A single tryptophan stands out in this binding site. Most of its neighbors are leucines, with some isoleucine, valine, alanine and methionine, so the surface is greasy, made mainly of helices, and mostly short of charge. The tryptophan adds a broad, flat aromatic face, and a few polar residues, among them a glutamate, two glutamines and two serines, are scattered around it. The question for a designer is which side chains suit such a place.

The target is a single-stranded nucleic acid binding R3H domain-containing protein from Cyanophyceae, and the binder is a small helical protein of 63 residues. Every structure and every outcome described here was computed from models and their interface scores; nothing was measured at the bench, and whether any of these designs really binds is unknown.

The target sequence is: MSDISMQRGEEWLKQLLQLIGVSTNVKGNLGSAPAIGADAHEPDSHWLTIEQTNLMPEQIRMLIGAGGSVLDAMQYLANSVLNLNEPEDEQASYTIELNGYRVRRQAEINNLAEIAVQEVRFSGREVEIKSLSSAERRQIHNFLKDFPDLETFSRGKEPHRHLVVRPATEPPTDPGYES

The starting binder is: MYSREELIRRFIKAFSRTPKGYEELVEFLLKGVDKIDEESLEKILEAIEVILTYFYEYGLLKA

Computed backbone of the complex, before any changes:
């Protein structure tokens, strides 16, 4: 099912791709924004999937970019430009996908978060998660807010800023040194 | 603001080395930029620079 916001996203991305010399279709579908532990609930994002049937592997790599940087850039532009002059109730969220990159990256992020939680709980020491975008650090931070025994924060400066996960600084009422 | 003027100069420099016919891409990427709030503008120009940098290295300047 398509709406005006979806059609605008599809057309915008097709135009961009055509201008950069990539002739392919864009398929729009409603879906959930990537999130840790997310179920397939109600759609809250317009997924714009770049058809890859006619793309060479090098075109796919270029469009994704190092660490997804090009794909992220196109997505950020879409979300910024396509919502201009739209009423608040017609604002849309866009997710740009190619070659399953978003799905694989989300699985990696889910796994990294789970491993960090297990490692902190086992060792009692802080763990660092590197090579995350600002949005990915925020995603893990928000997910871990439901873990009262843990705290998270970012450390360092871009591009070397990383997420820290550690035991909460105010432990439960059981750190007995008395009696 | 401190990087906006520099990004515009980078676009002009990169654009002047681009074969004709790519002016349309730059115009497309900048469409609506004048209506975007200043905090978002900085990130939008960074995103445009990422796209153009990859194009410059892979596509436009290889020719």
């Amino acid at each position: 099912m398509s709406d005006i916001s979806m059609q605008r996203g599809e057309e915008w991305l097709k135009q961009l791709l055509q201008l950069i010399g990539v002739s392919t279709n864009v398929k729009g579908n409603l879906g959930s924004a990537p999130a840790i532990g997310a179920d397939a609930h109600e759609p809250d994002s317009h997924w714009l999937t770049i058809e890859q049937t006619n793309l060479m592997p090098e075109q796919i790599r270029m469009l994704i970019g190092a660490g997804g940087s090009v794909l992220d850039a196109m997505q950020y532009l879409a979300n910024s430009v396509l919502n201009l002059n739209e009423p608040e109730d017609e604002q849309a969220s866009y997710t740009i996908e190619l070659n399953g990159y978003r799905v694989r990256r989300q699985a990696e992020i889910n796994n990294l978060a789970e491993i960090a939680v297990q490692e902190v709980r086992f060792s009692g020491r802080e763990v660092e998660i590197k090579s995350l975008s600002s949005a990915e650090r925020r995603q893990i931070h928000n997910f871990l807010k439901d873990f009262p025994d843990l705290e998270t924060f970012s450390r360092g400066k871009e591009p070397h800023r990383h997420l820290v996960v550690r035991p909460a600084t105010e432990p439960p009422t059981d750190p007995g040194y008395e009696s | 603001m401190y990087s906006r003027e520099e990004l515009i100069r980078r676009f002009i420099k990169a654009f002047s080395r681009t074969p004709k016919g790519y002016e349309e891409l730059v115009e497309f990427l900048l469409k609506g930029v004048d209506k975007i709030d200043e905090e978002s503008l900085e990130k939008i120009l960074e995103a445009i620079e990422v796209i153009l940098t990859y194009f410059y290295e892979y596509g436009l300047l290889k020719a």

The tryptophan is Trp12 of the target. In the starting model the binder met it with Phe28, on its second helix, which also lay against the target's Gln15, Leu16 and Leu19. The binder's third helix supplied most of the rest: Ile44, Ala47, Ile48, Val50, Ile51, Tyr54, Phe55 and Tyr58 ran along a strip of the target that included Tyr76, Leu77, Ala73, Val70 and Met62. All the swaps below were made in the binder, each round starting from the best design so far, the parent.

The first round paired Phe28Tyr with Leu29Arg, neighbors on the second helix. The pair was predicted to bind far worse, and the parent stayed as it was. Phe28 had been the contact to Trp12, while Leu29 had only grazed the target's Leu16 and Leu77. The model gave no trustworthy placement for the new side chains, so their contacts can't be read. A likely problem is arginine's charge beside two leucines, but the round can't separate it from the tyrosine.

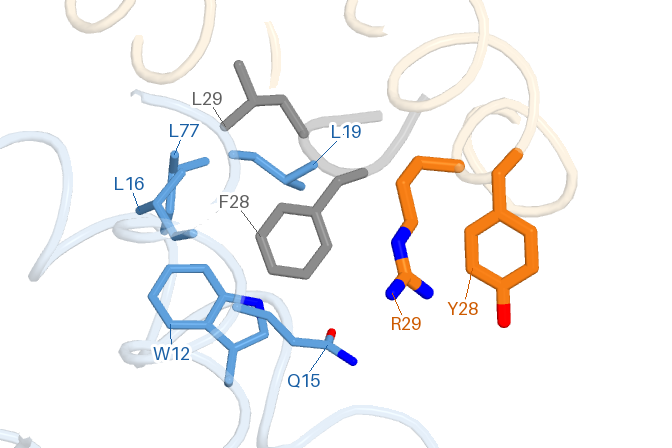
Phe28Tyr and Leu29Arg near the target's Trp12, Gln15, Leu16, Leu19 and Leu77, with the old side chains gray, the new ones orange and the target's residues blue. Here and below, any dashes link polar atoms that lie close in one sampled model; only those that persist from model to model count as bonds in the text.

Next came Lys35Tyr, a single swap in the loop between the second and third helices. The modelled interaction got weaker, and the swap was dropped. Lys35 had touched the target's Leu84 and Asn85 only lightly; Tyr35 kept a light touch on Leu84 and lost the one to Asn85. The larger aromatic ring found no new surface to cover, which may be why its bulk brought no benefit.

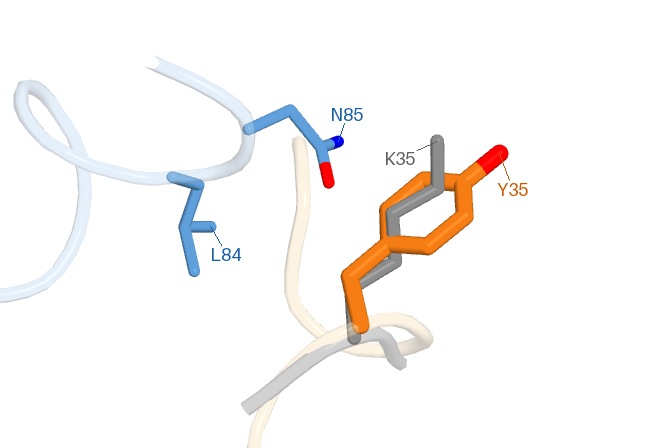
Lys35Tyr in the binder's loop, with the target's Leu84 and Asn85.

The third round combined Glu24Pro and Phe28Met, both on the second helix. This was a far poorer predicted binder, so the parent was kept. Glu24 had rested against the target's Leu19, and Pro24 made no lasting contact. Met28 still reached Trp12 and picked up Val81, but gave up Gln15, Leu16 and Leu19. Elsewhere, Lys35 gained a hydrogen bond to Asn85 while Leu25 lost its contact with Ile20. Proline is a poor fit within a helix, which probably hurt, though the loss of the aromatic ring may have mattered as well.

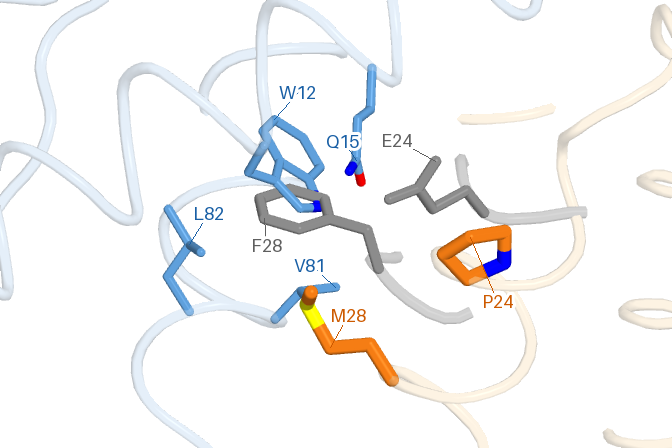
Glu24Pro and Phe28Met, with the target's Trp12, Gln15, Val81 and Leu82.

Phe28 changed again in the following round, this time to leucine, together with Lys35Glu in the loop. The two swaps were predicted to weaken binding by a large margin, and neither was carried forward. The parent's phenylalanine covered Trp12, Gln15, Leu16 and Leu19, while its lysine only skimmed Leu84 and Asn85. Neither new residue could be placed with confidence. Leucine is greasy but has no flat ring to set against a tryptophan, a plausible part of the loss; the reversed charge at position 35 could be another.

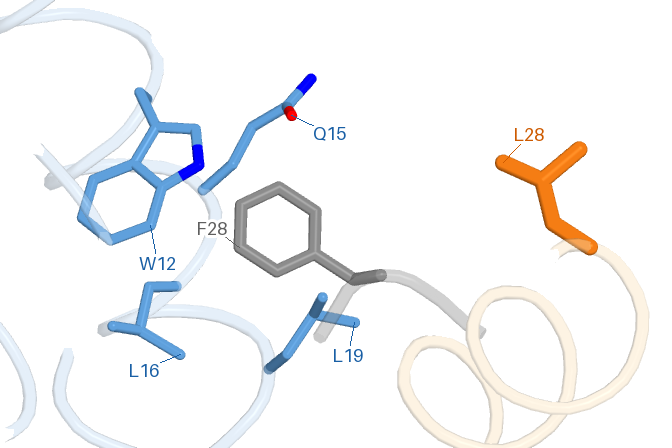
Phe28Leu, with the target's Trp12, Gln15, Leu16 and Leu19.

Gly32Ala tested the smallest possible addition, one methyl group, in the same loop. It was predicted to bind worse, and glycine stayed. The new alanine actually made a firmer contact, against the target's Val81, where glycine had just brushed Leu84. At the same time Glu24 lost its hold on Leu19. Glycine gives a loop unusual freedom, and restricting it may have cost more than the methyl's contact returned.

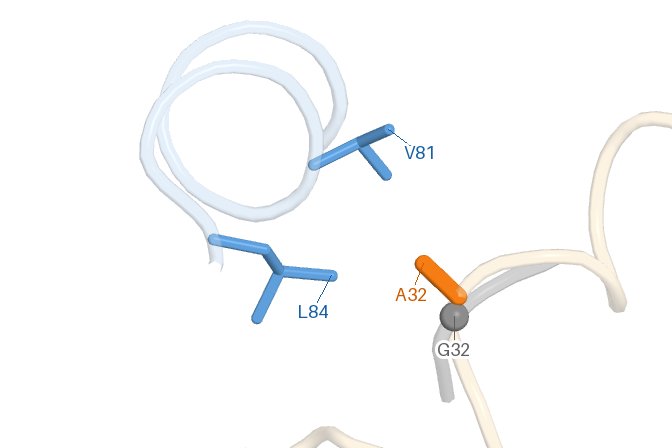
Gly32Ala, with the target's Val81 and Leu84.

Then Leu29Phe, on the second helix, was joined with Ile51Val, on the third. The result was about level with the parent, which was therefore retained. Phe29 pressed against Trp12, Leu16 and Leu77, much more than Leu29 had managed. Val51 kept Ala73 but exchanged Met74 for Leu77. The whole pose shifted: Ile44 moved from Tyr76 and Ser80 to Leu84, Lys43 let go of Tyr76, Ala47 gained Tyr76, and Tyr54 gained Ser69. With gains and losses on both sides, the extra aromatic contact seems to have been offset by what moved.

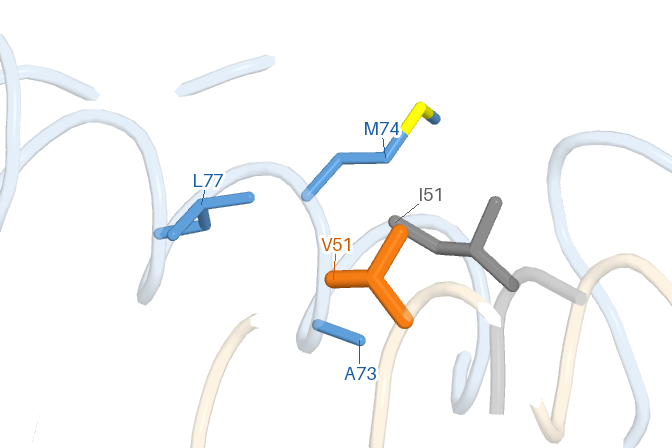
Ile51Val, with the target's Ala73, Met74 and Leu77.

Glu24Ile, made alone, put a greasy residue where an acidic one had sat against the target's Leu19. On paper this looks like a natural match, yet the swap was predicted to bind far worse and was not kept. The model offered no reliable position for Ile24, so the contacts don't explain the drop. What can be said is that a leucine nearby does not by itself make a greasy partner the better choice.

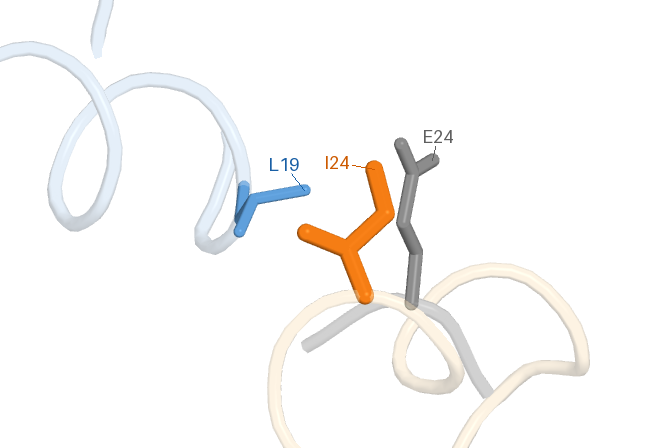
Glu24Ile, with the target's Leu19.

Ile44Arg, another single swap, did the reverse, placing a charged residue on the third helix where isoleucine had packed on the target's Tyr76 and Ser80. It was a better predicted binder, and Arg44 became part of the parent. The arginine lay against Leu77 instead. Tyr54 also gained Met62, while Ile36 lost Leu84. Arginine has a long, partly greasy stem and a charged tip, so it may cover a leucine at the rim of the site without burying its charge.

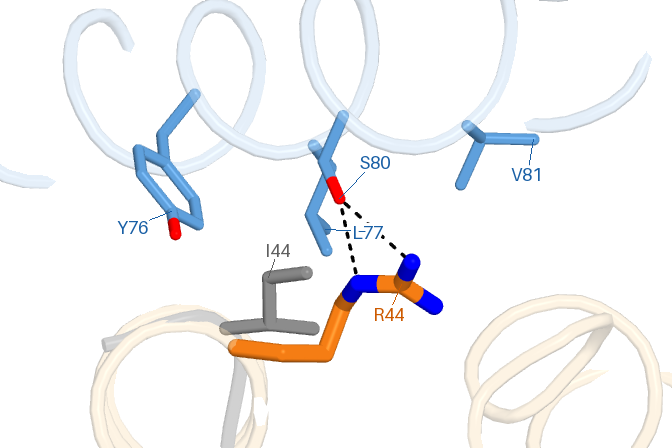
Ile44Arg, with the target's Tyr76, Leu77, Ser80 and Val81.

With that parent in place, Phe55Tyr added one hydroxyl group further along the third helix. The predicted binding was essentially unchanged, so phenylalanine remained. Phe55 had touched the target's Ile20, Leu63 and Val70; Tyr55 held only Ile20. The ring survived the swap, which may be why the thinner set of contacts carried no clear penalty.

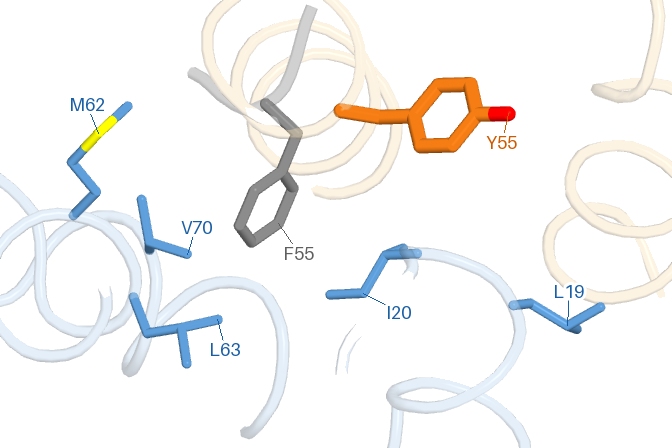
Phe55Tyr, with the target's Leu19, Ile20, Met62, Leu63 and Val70.

The next round moved bulk from one place to another on the third helix: Ile51Phe enlarged one residue and Tyr54Ala trimmed its near neighbor. Together they were predicted to strengthen binding, and both were adopted. Ile51 had sat on the target's Ala73 and Met74, whereas Phe51 reached Leu16, Ile20, Val70 and Met74. Tyr54 had contacted Met62, Gly65 and Val70, and Ala54 only skimmed Met62 and Val70. Ala47 gained Tyr76, and Tyr58 gained Glu58. The small alanine may have made room for the larger ring, but the two swaps were never tried apart.

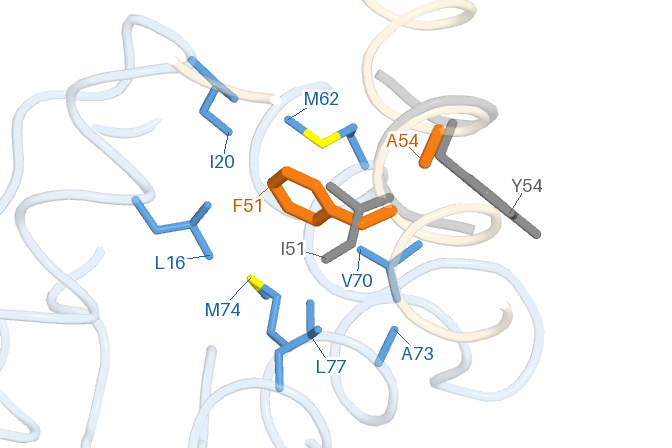
Ile51Phe and Tyr54Ala, with the target's Leu16, Ile20, Met62, Val70, Ala73, Met74 and Leu77.

Ser3Thr, near the start of the chain, and Leu60Val, near its end, were tried together. Predicted binding was about the same, and the parent was left alone. Neither position had a lasting contact with the target before or after, which fits the flat result. Small changes did appear at a distance: Arg44 gained a hydrogen bond to Ser80, and Phe51 lost Val70.

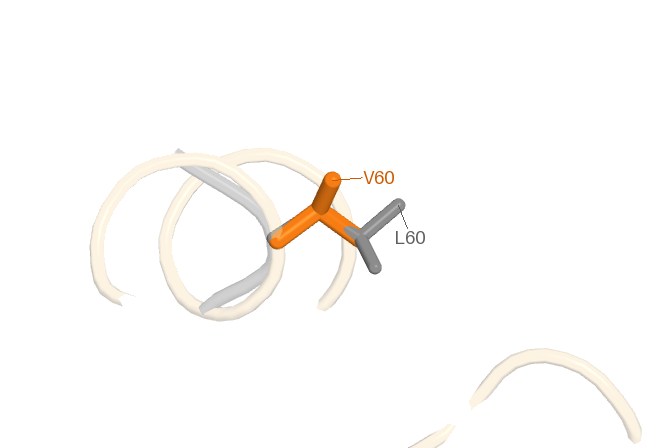
Leu60Val, with no target residue close enough to be drawn.

Glu24 came up again with a gentler change, Glu24Asp, alongside Phe55Leu. The pair scored about level with the parent, so neither was taken up. Asp24, shorter by one carbon, only grazed Leu19, where glutamate had rested on it. Leu55 kept Ile20 and added Met62. Keeping the acidic charge at position 24 may have helped avoid the collapse seen with isoleucine, although the partner swap leaves that open.

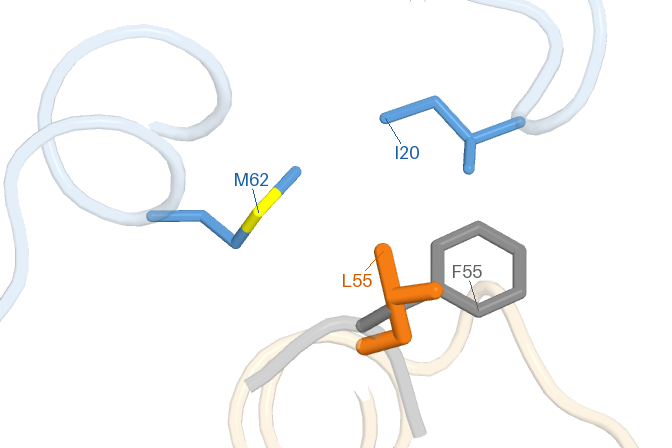
Phe55Leu, with the target's Ile20 and Met62.

Lys31Glu reversed a charge in the loop while Ile48Thr made the third helix more polar. This combination gave a stronger modelled interaction and became the new parent. Glu31 settled against the target's Val81, which Lys31 had only brushed. Thr48, by contrast, barely reached Leu77, where isoleucine had packed. Arg44 gained a hydrogen bond to Ser80, Ala54 made firmer contact with Met62 and Val70, and Phe51 let go of Val70. The contacts don't show which swap was responsible.

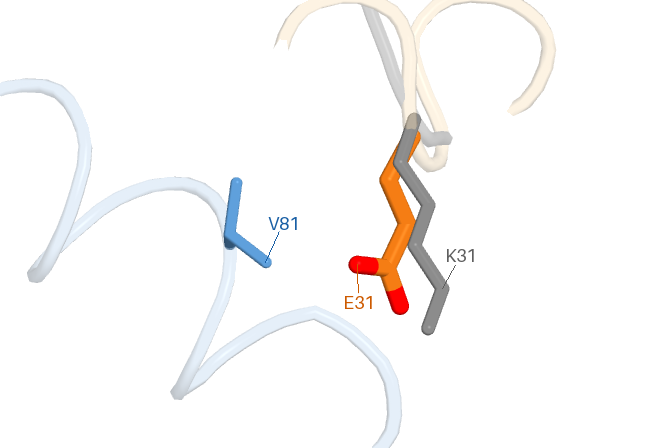
Lys31Glu, with the target's Val81.

From this parent, Phe28Val was combined with Arg44Gly, cutting down one residue on each of the two binding helices. The design was predicted to bind far worse, and the parent was unchanged. Phe28 had still been covering Trp12, Gln15, Leu16 and Leu19, and Arg44 had been packing on Leu77 and bonding to Ser80. Neither replacement had a dependable pose. Both are much smaller, so lost coverage is the simplest suspicion, with the share of each unknown.

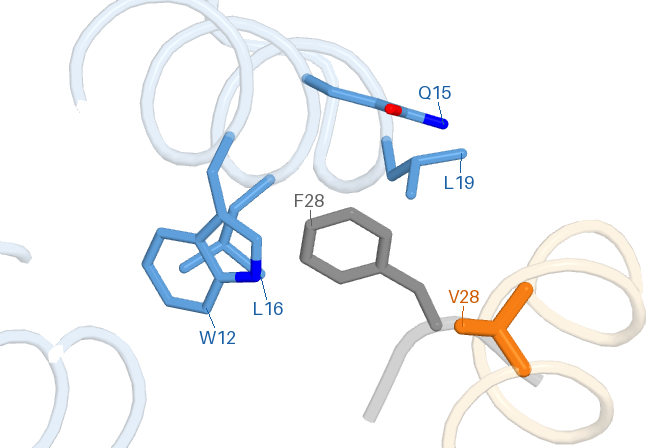
Phe28Val, with the target's Trp12, Gln15, Leu16 and Leu19.

The same two positions changed in the following round, to Phe28Asp and Arg44Phe. Again the modelled interaction became far weaker, and both swaps were discarded. Asp28 lost all four of phenylalanine's contacts and only grazed Leu84. Phe44 did well by comparison, touching Leu77, Ser80 and Val81, though arginine's hydrogen bond was gone. The pose shifted: Leu29 gained Val81, but Leu25 lost Ile20, Glu31 lost Val81, and Ala54 lost Met62. A charged, short side chain is a poor match for the tryptophan and leucines that Phe28 had covered, which probably accounts for some of the damage.

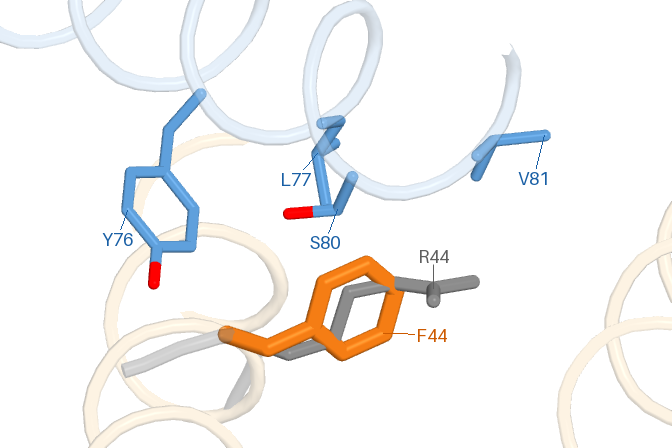
Arg44Phe, with the target's Tyr76, Leu77, Ser80 and Val81.

Phe28Tyr then returned, now with Val50Ile on the third helix. This time predicted binding held about level, and the parent stood. Tyr28 kept all four of phenylalanine's contacts, and its side chain added a hydrogen bond to the backbone of Trp12. Ile50 touched the same three residues as valine had: Ser69, Val70 and Ala73. Retaining the aromatic ring is a reasonable explanation for the steady result, and the added hydrogen bond brought no visible gain.

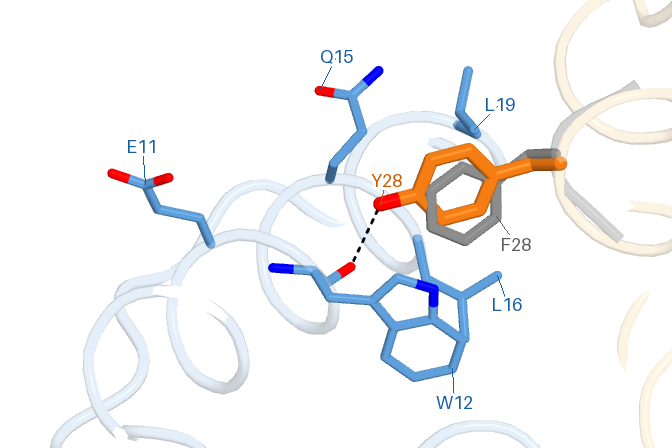
Phe28Tyr, with the target's Glu11, Trp12, Gln15, Leu16 and Leu19.

Two tryptophans went onto the third helix together, as Arg44Trp and Ala47Trp. The pair was predicted to bind far worse, and it was not adopted. Trp44 packed on Tyr76 and Leu77 but lost the hydrogen bond to Ser80. Trp47 covered Asp72, Ala73 and Tyr76, giving up Leu77. Around them, Ile36 gained Leu84, while Glu31 lost Val81, Val50 lost Val70, and Ala54 lost Met62. So much added bulk may have forced the helix out of its close fit.

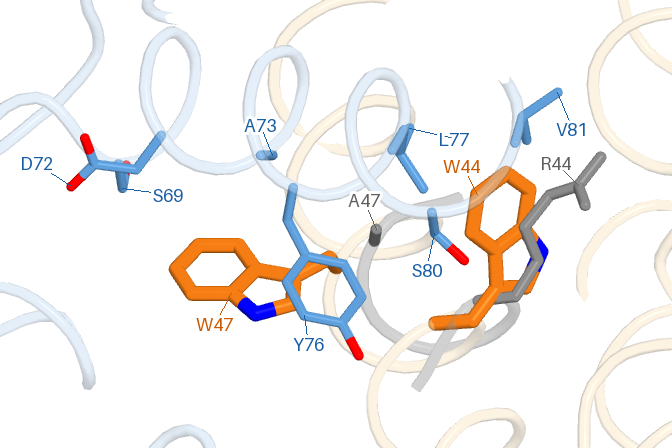
Arg44Trp and Ala47Trp, with the target's Ser69, Asp72, Ala73, Tyr76, Leu77, Ser80 and Val81.

Thr48Ile restored the original isoleucine, and Phe55Leu was tried again beside it. The two were predicted to bind worse, and the parent kept its threonine and phenylalanine. Ile48 packed on Leu77 once more, and Leu55 again held Ile20 and Met62. Arg44 gained contact with Ser80 and Phe51 with Val70, but Tyr58 lost its hydrogen bond to Gln59. Most of the listed contacts improved while the prediction fell, so packing alone doesn't explain this one; the missing hydrogen bond is one possible factor.

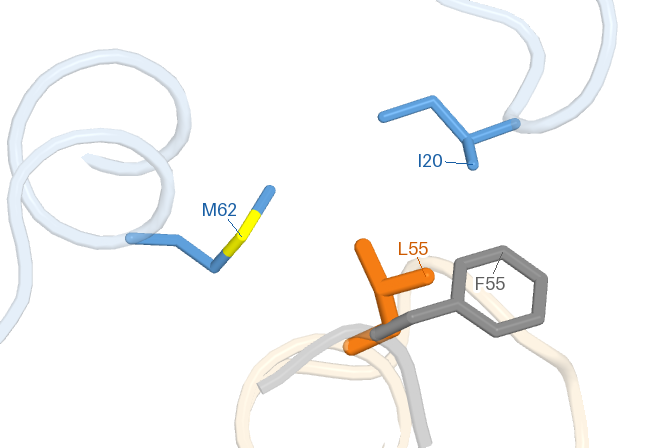
Phe55Leu, with the target's Ile20 and Met62.

The best design overall was therefore the parent that entered this round, carrying Lys31Glu, Ile44Arg, Ile48Thr, Ile51Phe and Tyr54Ala. It was predicted to bind far better than the starting binder.

The final binder is: MYSREELIRRFIKAFSRTPKGYEELVEFLLEGVDKIDEESLEKRLEATEVFLTAFYEYGLLKA

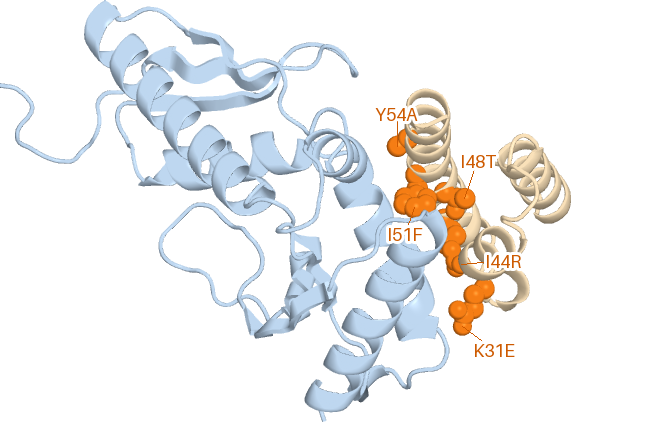
The whole final complex, with the target pale blue, the binder pale orange, and the side chains that differ from the start shown as orange spheres.

What does this target want from a binder? Above all, the predictions favor an aromatic residue at position 28, over Trp12, Gln15, Leu16 and Leu19. Phenylalanine served throughout, and tyrosine held level when paired with Val50Ile. Leucine, methionine, valine and aspartate all went with large losses, as did tyrosine beside Leu29Arg, but each had a partner swap, so the case is strong rather than proven.

Position 44 favors arginine, which beat isoleucine on its own, packing on Leu77 and later bonding to Ser80. Glycine, phenylalanine and tryptophan there all appeared in much weaker pairs. At 51 and 54, the favored arrangement is a large ring beside a small alanine, facing Leu16, Ile20, Met62, Val70 and Met74, and it should be treated as a unit. Glutamate at 31 and threonine at 48 likewise arrived together, and returning isoleucine to 48 alongside Phe55Leu did not help.

Some positions reward restraint. Glutamate is the safer choice at 24, since isoleucine alone was much worse; glycine suits 32, and lysine suits 35 better than tyrosine. Small alanine at 47 fits against Ala73, Tyr76 and Leu77, and a bulky residue there is a risk. Position 55 accepts tyrosine in place of phenylalanine, with leucine less certain, and valine at 50 already does its job. The broader lesson is to cover the tryptophan with a ring, fill the greasy strip without crowding it, put charge only where it can stay at the edge, and not assume that more contact means better predicted binding.